A tryptophan sits at the end of a loop on this type 11 methyltransferase, right beside an aspartate. The loop mixes greasy and acidic side chains, and both halves of the starting antibody Fv, VH and VL, close around it. Everything said here about structures and binding comes from computed predictions, with nothing measured.

Target: MTIALDLGCGANPRNHYKADSFMALDQFPVLEIVSDWYLQADLVWEPIPLGDNSVDYVTAFDFIEHIPRVVYVDKQAKYPFIDLMNEIWRVLVPGGFFYSSTPAFPHAAAFQDPTHVNIITPDTWGEYFDDKKRWASVYGFKGAFHIQSMGYLNQHLQCEMRKVSV

Starting design: VH: QVQLVESGGVVVQPGGSLRLSCAASGFTDDYSWSHWVRQAPGKGLEWVSLINDEGDQIHYSDSVKGRFTISRDNSKNSLYLQMNSLRTEDTALYYCAKATVKDGNRKEKVAWGQGTLVTVSS VL: QSVLTQPPSASGTPGQRVTISCSGSSANGKIYNVNWYQHLPGTAPKLLIYSNKYRPSGVPDRFSGSKSGTSASLAISGLQSEDEADYYCAARVDFSNLVFGGGTKLTVL

The two are predicted to dock like this:
């Protein structure tokens, strides 16, 4: 039985991998009658409410661009995007996949929504959260992803990443 | 005002088939999720099946998996439950329930039907 | 098989606080988002609590919900005679399909 988690999905969760079981996650309660199919967390501030190695797939559609890169609390920097990537790596089984579809540089779609606070580029995935350079480790990223594929579709950068050992 | 009306419940023999319908009105929102829930005489509630608006999230309880099929017809704003290989333990009052929300709006419209009775007996 | 366990009955007198428990029966028995329903025979089930603790519009605030990792609880304060009904929790246990608990018949004495 394969298990998928779709992040930041609102009322329209997607089962991209056609997993046998799926769970949605959003920061607000969504759809009273189906709320049993949702986890609730504000991923800027809170961890994914699941254990280590608990899902085969994590997906994020039109979500990552809303996660701030830095916020300051009492003059201390917090890195919510790094924290989220650590949580995604943590909850995936070894060899599990993270799939992201997000508006991305250089397209206007990355910038025009006033709630977009995280500008993604191909090198964000390929050099920061990857398994070779891992530049995000300098800022507290504890995982590693092998980039399986990456490319643009409809002004959105698609990226499939496999959880690997550090 | 949102409303659901179930129909199709009748007396049927074991091994038979039956299709339940659930007609919805007053729902105009972008996204929806629909359930079938049943209650056998003298028993508690039992979740039966779930379908989302796009039809890519379909789930069944273990007691009906392989025998029942949930479907929808968006042009008729209707939900269906095709029940095959019926057993006496499928005798129950069958409810449909639907929730919808407009994209970007957290205000939900939720309705339950009053139920349609299915009796499976020889 | 995933099962949610509720006490089969509960009782109280008007004005009392009553709690109804709901727990998973699988290995760790973890319960993720929990809904509670009130059901009067001959009527449709009524959603009282969703996502562990939120009340739909029109549900009195004397109904409240809470959850730990392995169990959930419905509390009814200021018990009234119209609260006499069957109460069901519904949840997924360890990523299973959705299940209802067995139900609790609440009697108001």
């Amino acid at each position: 039985m394969t298990i998928a988690l779709d992040l930041g999905c609102g009322a329209n969760p997607r089962n991209h991998y056609k997993a046998d079981s799926f769970m949605a996650l959003d920061q607000f309660p969504v759809l009273e009658i189906v709320s049993d199919w949702y986890l609730q967390a504000d991923l800027v501030w809170e961890p994914i409410p699941l254990g280590d190695n608990s899902v085969d797939y994590v997906t994020a559609f039109d979500f990552i661009e809303h996660i701030p890169r830095v916020v300051y609390v009492d003059k201390q920097a917090k890195y919510p995007f790094i924290d989220l990537m650590n949580e995604i790596w943590r909850v995936l089984v070894p060899g599990g996949f993270f799939y992201s579809s997000t508006p991305a540089f250089p397209h206007a779609a990355a910038f025009q929504d006033p709630t977009h606070v995280n500008i993604i580029t191909p090198d964000t995935w390929g050099e920061y959260f990857d398994d070779k350079k891992r530049w995000a480790s300098v800022y507290g990223f504890k995982g590693a992803f092998h980039i399986q594929s990456m490319g643009y579709l409809n002004q959105h950068l698609q990226c499939e990443m496999r959880k690997v050992s550090v | 005002q949102v409303q659901l009306v179930e129909s199709g419940g009748v007396v049927v023999q074991p091994g038979g088939s039956l299709r339940l319908s659930c007609a919805a009105s007053g729902f105009t929102d972008d996204y929806s999720w629909s359930h079938w829930v049943r209650q056998a005489p003298g028993k508690g509630l039992e979740w039966v099946s779930l379908i989302n608006d796009e039809g890519d999230q379909i789930h069944y309880s273990d007691s009906v998996k392989g025998r029942f099929t949930i479907s929808r017809d968006n042009s008729k704003n209707s939900l269906y439950l095709q029940m095959n290989s019926l057993r006496t333990e499928d005798t129950a009052l069958y409810y449909c329930a639907k929730a919808t929300v407009k994209d970007g709006n957290r205000k939900e419209k939720v309705a339950w039907g009053q139920g349609t009775l299915v009796t499976v007996s020889s | 098989q995933s099962v949610l366990t509720q006490p089969p009955s509960a009782s109280g007198t008007p004005g009392q606080r009553v709690t109804i428990s709901c727990s998973g029966s699988s290995a760790n028995g973890k319960i993720y988002n929990v809904n509670w329903y009130q059901h009067l025979p001959g009527t449709a089930p009524k959603l009282l609590i969703y996502s562990n603790k939120y009340r739909p519009s029109g549900v009195p605030d004397r109904f409240s919900g809470s959850k730990s990792g392995t169990s959930a609880s419905l509390a009814i304060s200021g018990l009234q005679s119209e609260d006499e009904a069957d109460y069901y929790c519904a949840a997924r246990v360890d990523f299973s399909n959705l299940v209802f608990g067995g139900g609790t018949k609440l009697t108001v004495l």

Numbering runs sequentially along each chain. Binder residues carry a VH or VL label, while unlabelled ones, like that tryptophan, W37, belong to the target. Each mutant is compared with the parent sequence, meaning the best design so far.

The first mutant combines VH W33F, VH Q57M and VL Y32I. In the parent, the tryptophan rests on P13, L31 and V34, the glutamine on F22, and the tyrosine on L39 and L50. In this variant, the predicted interaction is greatly weakened, and no reliable pose emerges. Shrinking two aromatic side chains may leave hydrophobic surface uncovered, though no single substitution can be blamed.

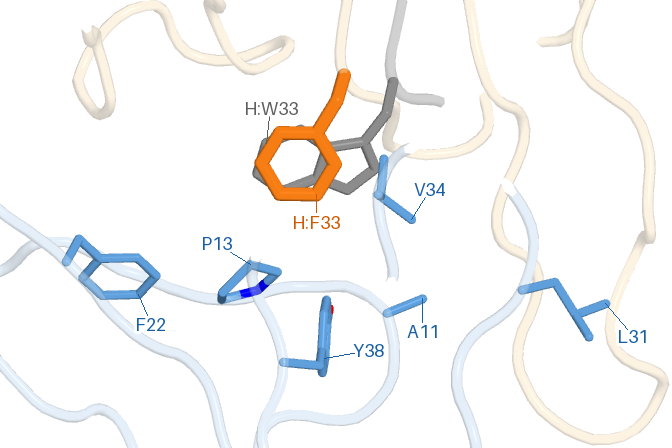
VH W33F near P13, L31 and V34, with the old side chain in gray, the new one in orange and target residues in blue. The close-ups each come from a single predicted structure, whose polar contacts are dashed; the text goes by what most predictions agree on, which may be fewer bonds.

Next come VH L50M, VL A90I and VL R92F. The leucine and arginine both lean on W37, the arginine also hydrogen bonds to S21 and the F22 backbone, and the alanine grazes D36. After these substitutions, the predicted affinity is much lower. The model cannot place the binder with confidence, but phenylalanine has no way to make the arginine's hydrogen bonds, and isoleucine may crowd the loop.

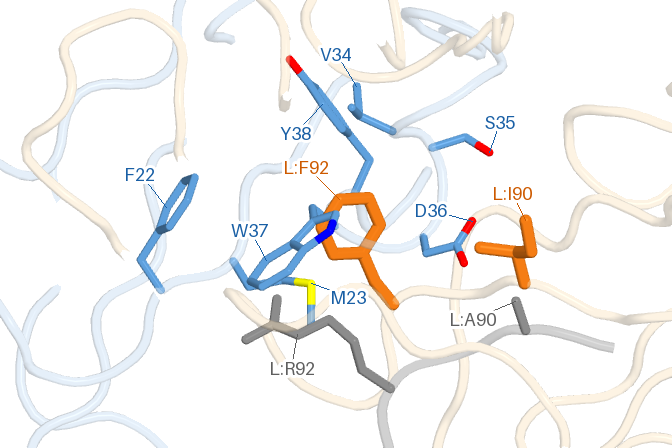
VL R92F and VL A90I overlaid on the parent's pose, near F22, D36 and W37.

VL A91P changes a CDR-L3 alanine that only brushes D36. The binder bearing it is predicted to fall far short of the parent, and its docking is uncertain. So light a contact hardly explains the loss. Proline restricts the backbone and removes an amide hydrogen, so it may distort the CDR.

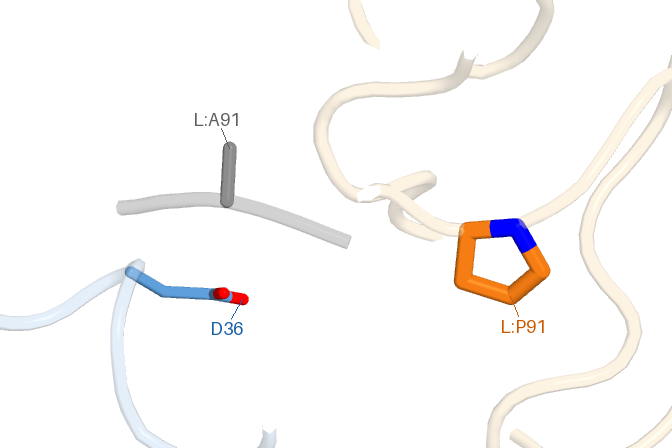
VL A91P overlaid on the parent's pose, beside D36.

Another mutant joins VH D103K, VL K30R and VL S51T. The aspartate and lysine have no lasting contact with the target, while the serine's backbone hydrogen bonds to S35. This variant is a stronger predicted binder and becomes the parent. Threonine hydrogen bonds to S35 and adds packing against P29, plausibly through its extra methyl group, although VL N35 stops packing on D36. The other two positions still make no steady contact, but their added positive charge could suit this acidic site, so the credit stays shared.

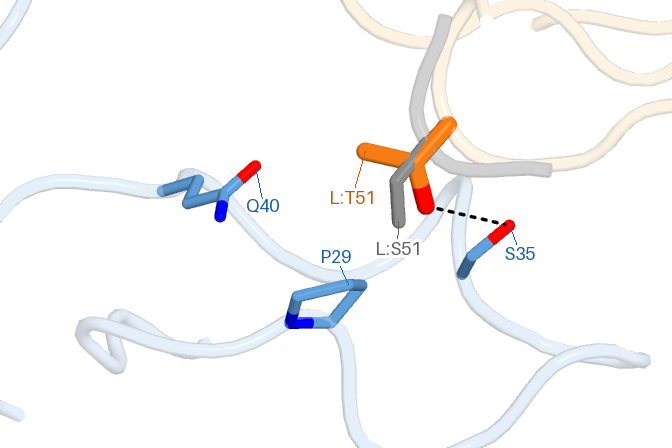
VL S51T with P29, S35 and Q40.

VH Y31H replaces a tyrosine lying against A11 and N12. In this variant, the modelled interaction is weakened, and the tyrosine stays. Histidine touches the same residues, while elsewhere VH E108 loses its packing on E32. The contacts offer little explanation, though a smaller, more polar ring may cover this patch less well.

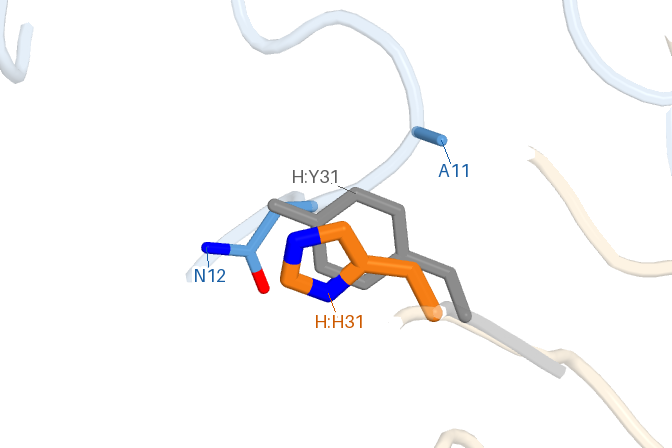
VH Y31H next to A11 and N12.

Now take VH L50R, VL N33D and VL A90F together. The leucine packs against W37, the asparagine hydrogen bonds to the backbone of S35 and Y38, and the alanine just reaches D36. After these changes, the expected affinity is far lower, with no trustworthy pose. Aspartate lacks asparagine's hydrogen bond donor and brings negative charge toward an acidic loop, while the other two substitutions add considerable bulk. Any of these could be responsible.

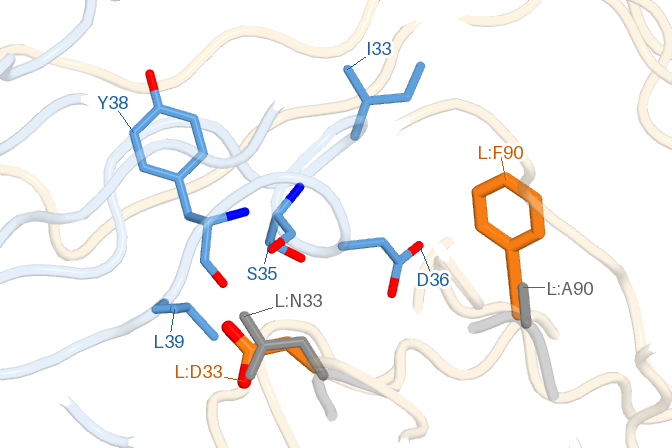
VL N33D and VL A90F overlaid on the parent's pose, near S35, D36 and Y38.

VL N33L, VL Y50L and VL L98W alter that same backbone-binding asparagine, a tyrosine against P29 and E32, and a leucine against D36 and W37. The binder bearing them is predicted to perform far worse than the parent and finds no convincing position on the target. Lost hydrogen bonds, a missing ring and an oversized tryptophan are all plausible causes.

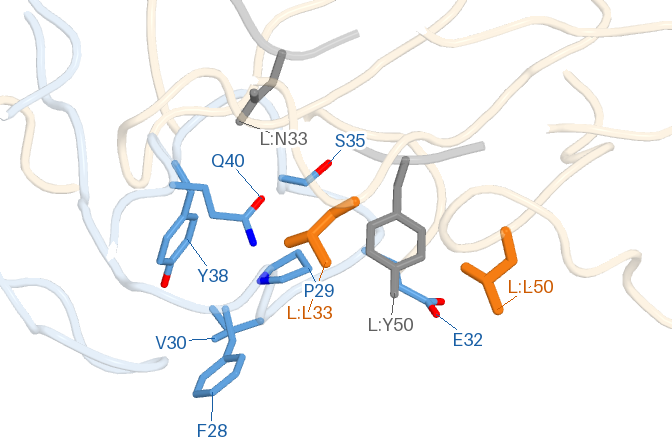
VL N33L and VL Y50L overlaid on the parent's pose, near P29, E32, S35 and Y38.

The next mutant carries VH Q57H, VL F95L and VL L98G. The glutamine touches F22, the phenylalanine packs on M23 and L50 while its backbone hydrogen bonds to S21, and the leucine sits against D36 and W37. This variant is computed to be a stronger binder than the parent, and all three substitutions carry forward.

The pose shifts. VH H57 keeps F22 and gains a hydrogen bond to D36, VL L95 holds on to M23, and VL G98 lightly touches V34, S35 and D36. VH W33 trades L31 and V34 for E32 and W37, and VH H35 moves its hydrogen bond from the I33 backbone to E32. Smaller side chains in CDR-L3 may let the target loop settle differently, though this mutant alone cannot separate the three effects.

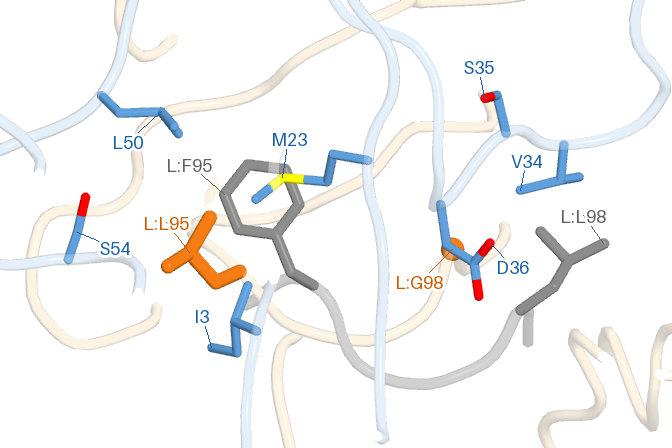
VL F95L and VL L98G with M23, V34, S35, D36 and L50.

Then come VH D56E, VL Y32F and VL N33L. The aspartate skims N15 and F22, and the asparagine now rests on S35. The tyrosine packs on L39 and P49 and hydrogen bonds to the P49 backbone. In this variant, the predicted interaction is severely weakened, and the binding mode is unresolved. Both VL substitutions strip polar groups that can bond to the target's backbone, which may be the cost.

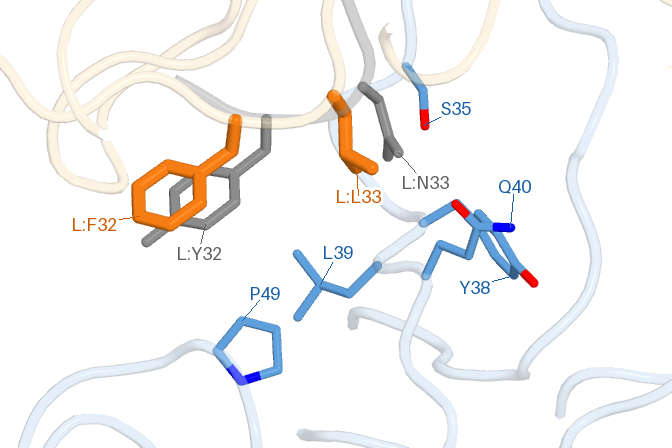
VL N33L and VL Y32F overlaid on the parent's pose, near S35, Y38, L39 and P49.

VH W33T, VH E108Q and VL R92K arrive together. The tryptophan covers E32 and W37, the glutamate touches L31, and the arginine packs on M23 and D36 while bonding to the D36 backbone. After these substitutions, the predicted affinity is about the same, so the parent is kept. Threonine makes no steady contact, glutamine hydrogen bonds to the backbone of P29 and L31, and lysine retains the D36 bond. With contacts also rearranging around D36, gains and losses may be cancelling.

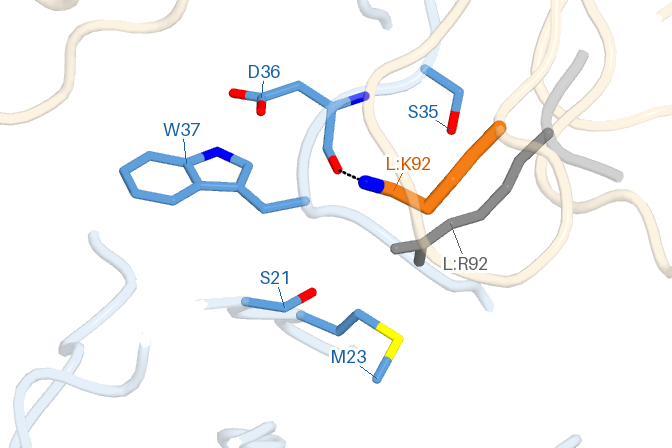
VL R92K with M23, S35, D36 and W37.

VH Y31T, VH A99F and VH V110G replace the tyrosine on A11 and N12, an alanine against E32 and I33, and a valine on L31. The binder bearing them is expected to underperform the parent by a wide margin, and no dependable complex is predicted. Phenylalanine may fill space that I33 needs, while threonine and glycine give up packing surface.

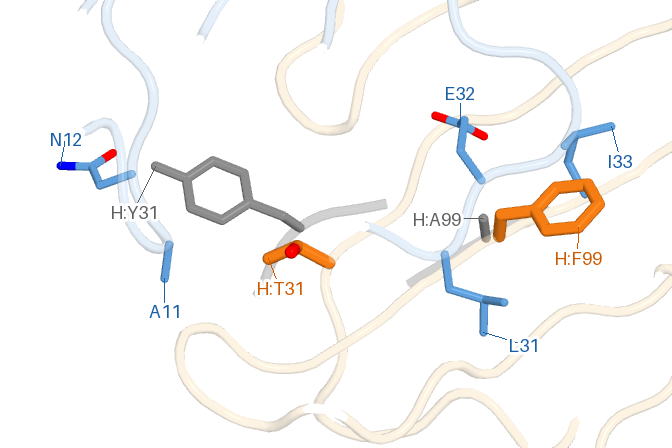
VH A99F and VH Y31T overlaid on the parent's pose, near A11, N12, E32 and I33.

VL R92K now appears alone, replacing the arginine that lies on M23 and D36 and bonds to the D36 backbone. This variant is a stronger predicted binder and becomes the parent. Lysine keeps those contacts and adds S35. VH W47 gains V34, VH L50 gains D36, and VL G98 forms a backbone-to-backbone hydrogen bond with S35, though VL N33 loses its packing there. The slimmer cation probably lets the loop sit closer. This also suggests that VH W33T and VH E108Q, as a pair, offset the benefit earlier.

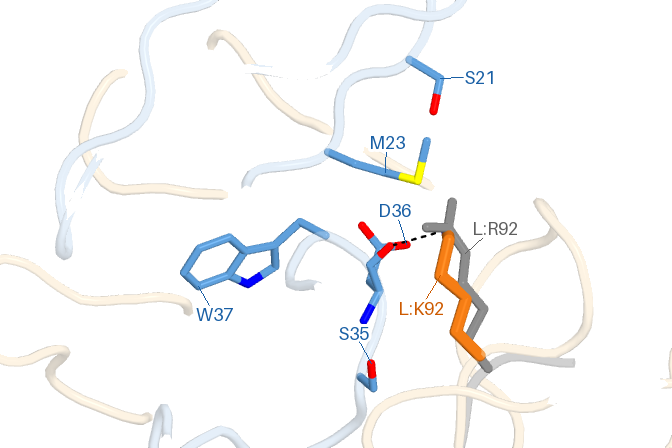
VL R92K as a single substitution, with M23, S35, D36 and W37.

VL L95R swaps out a leucine nestled against M23 and L50. In this variant, the computed interaction is weakened, and leucine is retained. Arginine leaves both partners and merely brushes S54. VH H57 picks up a bond to the F22 backbone, but the bond between VL G98 and S35 disappears. A hydrophobic patch that has accommodated phenylalanine and leucine seems a poor home for a charge.

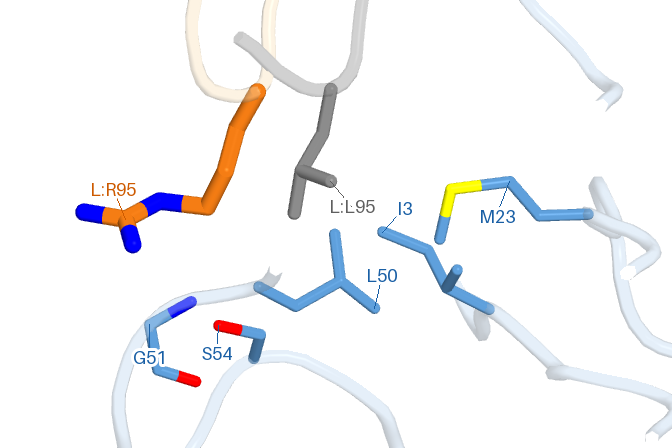
VL L95R with M23, L50 and S54.

VH H57Q restores the original glutamine in place of the histidine that packs on F22 and hydrogen bonds to D36. After this reversion, the predicted affinity is lower, so histidine stays. Glutamine still touches F22 but misses D36, and VL K92 and VL G98 both lose their hold on S35. Histidine therefore contributes in its own right, probably by holding D36 and steadying the loop.

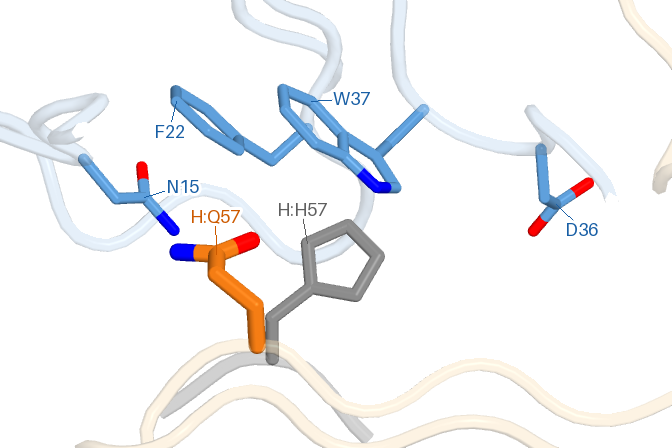
VH H57Q with F22, D36 and W37.

VH E108R reverses the charge of a glutamate that rests on L31. The binder bearing it is predicted to underperform the parent and is set aside. Arginine forms a salt bridge with E32, bonds to the A11 backbone and packs on V30, L31 and W37. However, VH W33 loses E32, and VL N33 trades its Y38 backbone bond for contacts with S35. The new contacts look attractive and don't readily explain the result, though disturbing the existing ones may cost more.

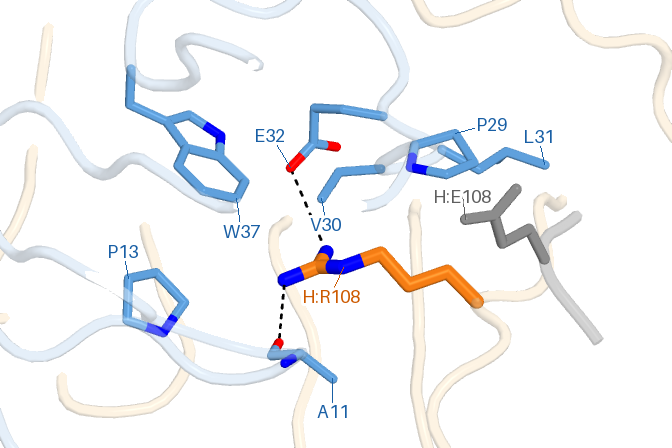
VH E108R with A11, V30, L31, E32 and W37.

The best design carries VH Q57H and VH D103K, along with VL K30R, VL S51T, VL R92K, VL F95L and VL L98G. It is predicted to bind far better than the starting design, with a confidently modelled interface.

Final design: VH: QVQLVESGGVVVQPGGSLRLSCAASGFTDDYSWSHWVRQAPGKGLEWVSLINDEGDHIHYSDSVKGRFTISRDNSKNSLYLQMNSLRTEDTALYYCAKATVKKGNRKEKVAWGQGTLVTVSS VL: QSVLTQPPSASGTPGQRVTISCSGSSANGRIYNVNWYQHLPGTAPKLLIYTNKYRPSGVPDRFSGSKSGTSASLAISGLQSEDEADYYCAAKVDLSNGVFGGGTKLTVL

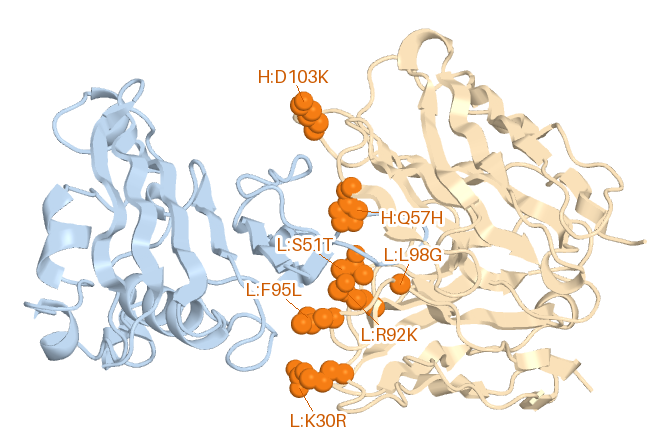
The final complex, with the target in pale blue, the binder in pale orange and side chains that differ from the start as orange spheres.

The predictions favor a binder that cradles the loop from P29 to W37. Its hydrophobic residues meet nonpolar partners: VL Y50 and VH V110 at L31, VH A99 and VH W112 at I33, and VH W47 and VL F100 at V34. VH W33 covers F22, E32 and W37. The acidic residues meet histidines, with VH H35 at E32 and VH H57 and VH H59 at D36, while VL Y32, VL N33 and VL N35 hydrogen bond to the target's backbone.

The clearest predicted preferences are histidine over glutamine at VH 57, lysine over arginine at VL 92, a hydrophobic side chain at VL 95 and tyrosine over histidine at VH 31. Threonine at VL 51 and glycine at VL 98 fit well, but are supported only in combination. The models argue against proline at VL 91 and arginine at VL 95 or VH 108, even where it offers a salt bridge. More tentatively, since these changes come only in groups, they favor keeping VL N33 and avoiding bulk at VL 90 and VH 99, where the target's loop appears to need room.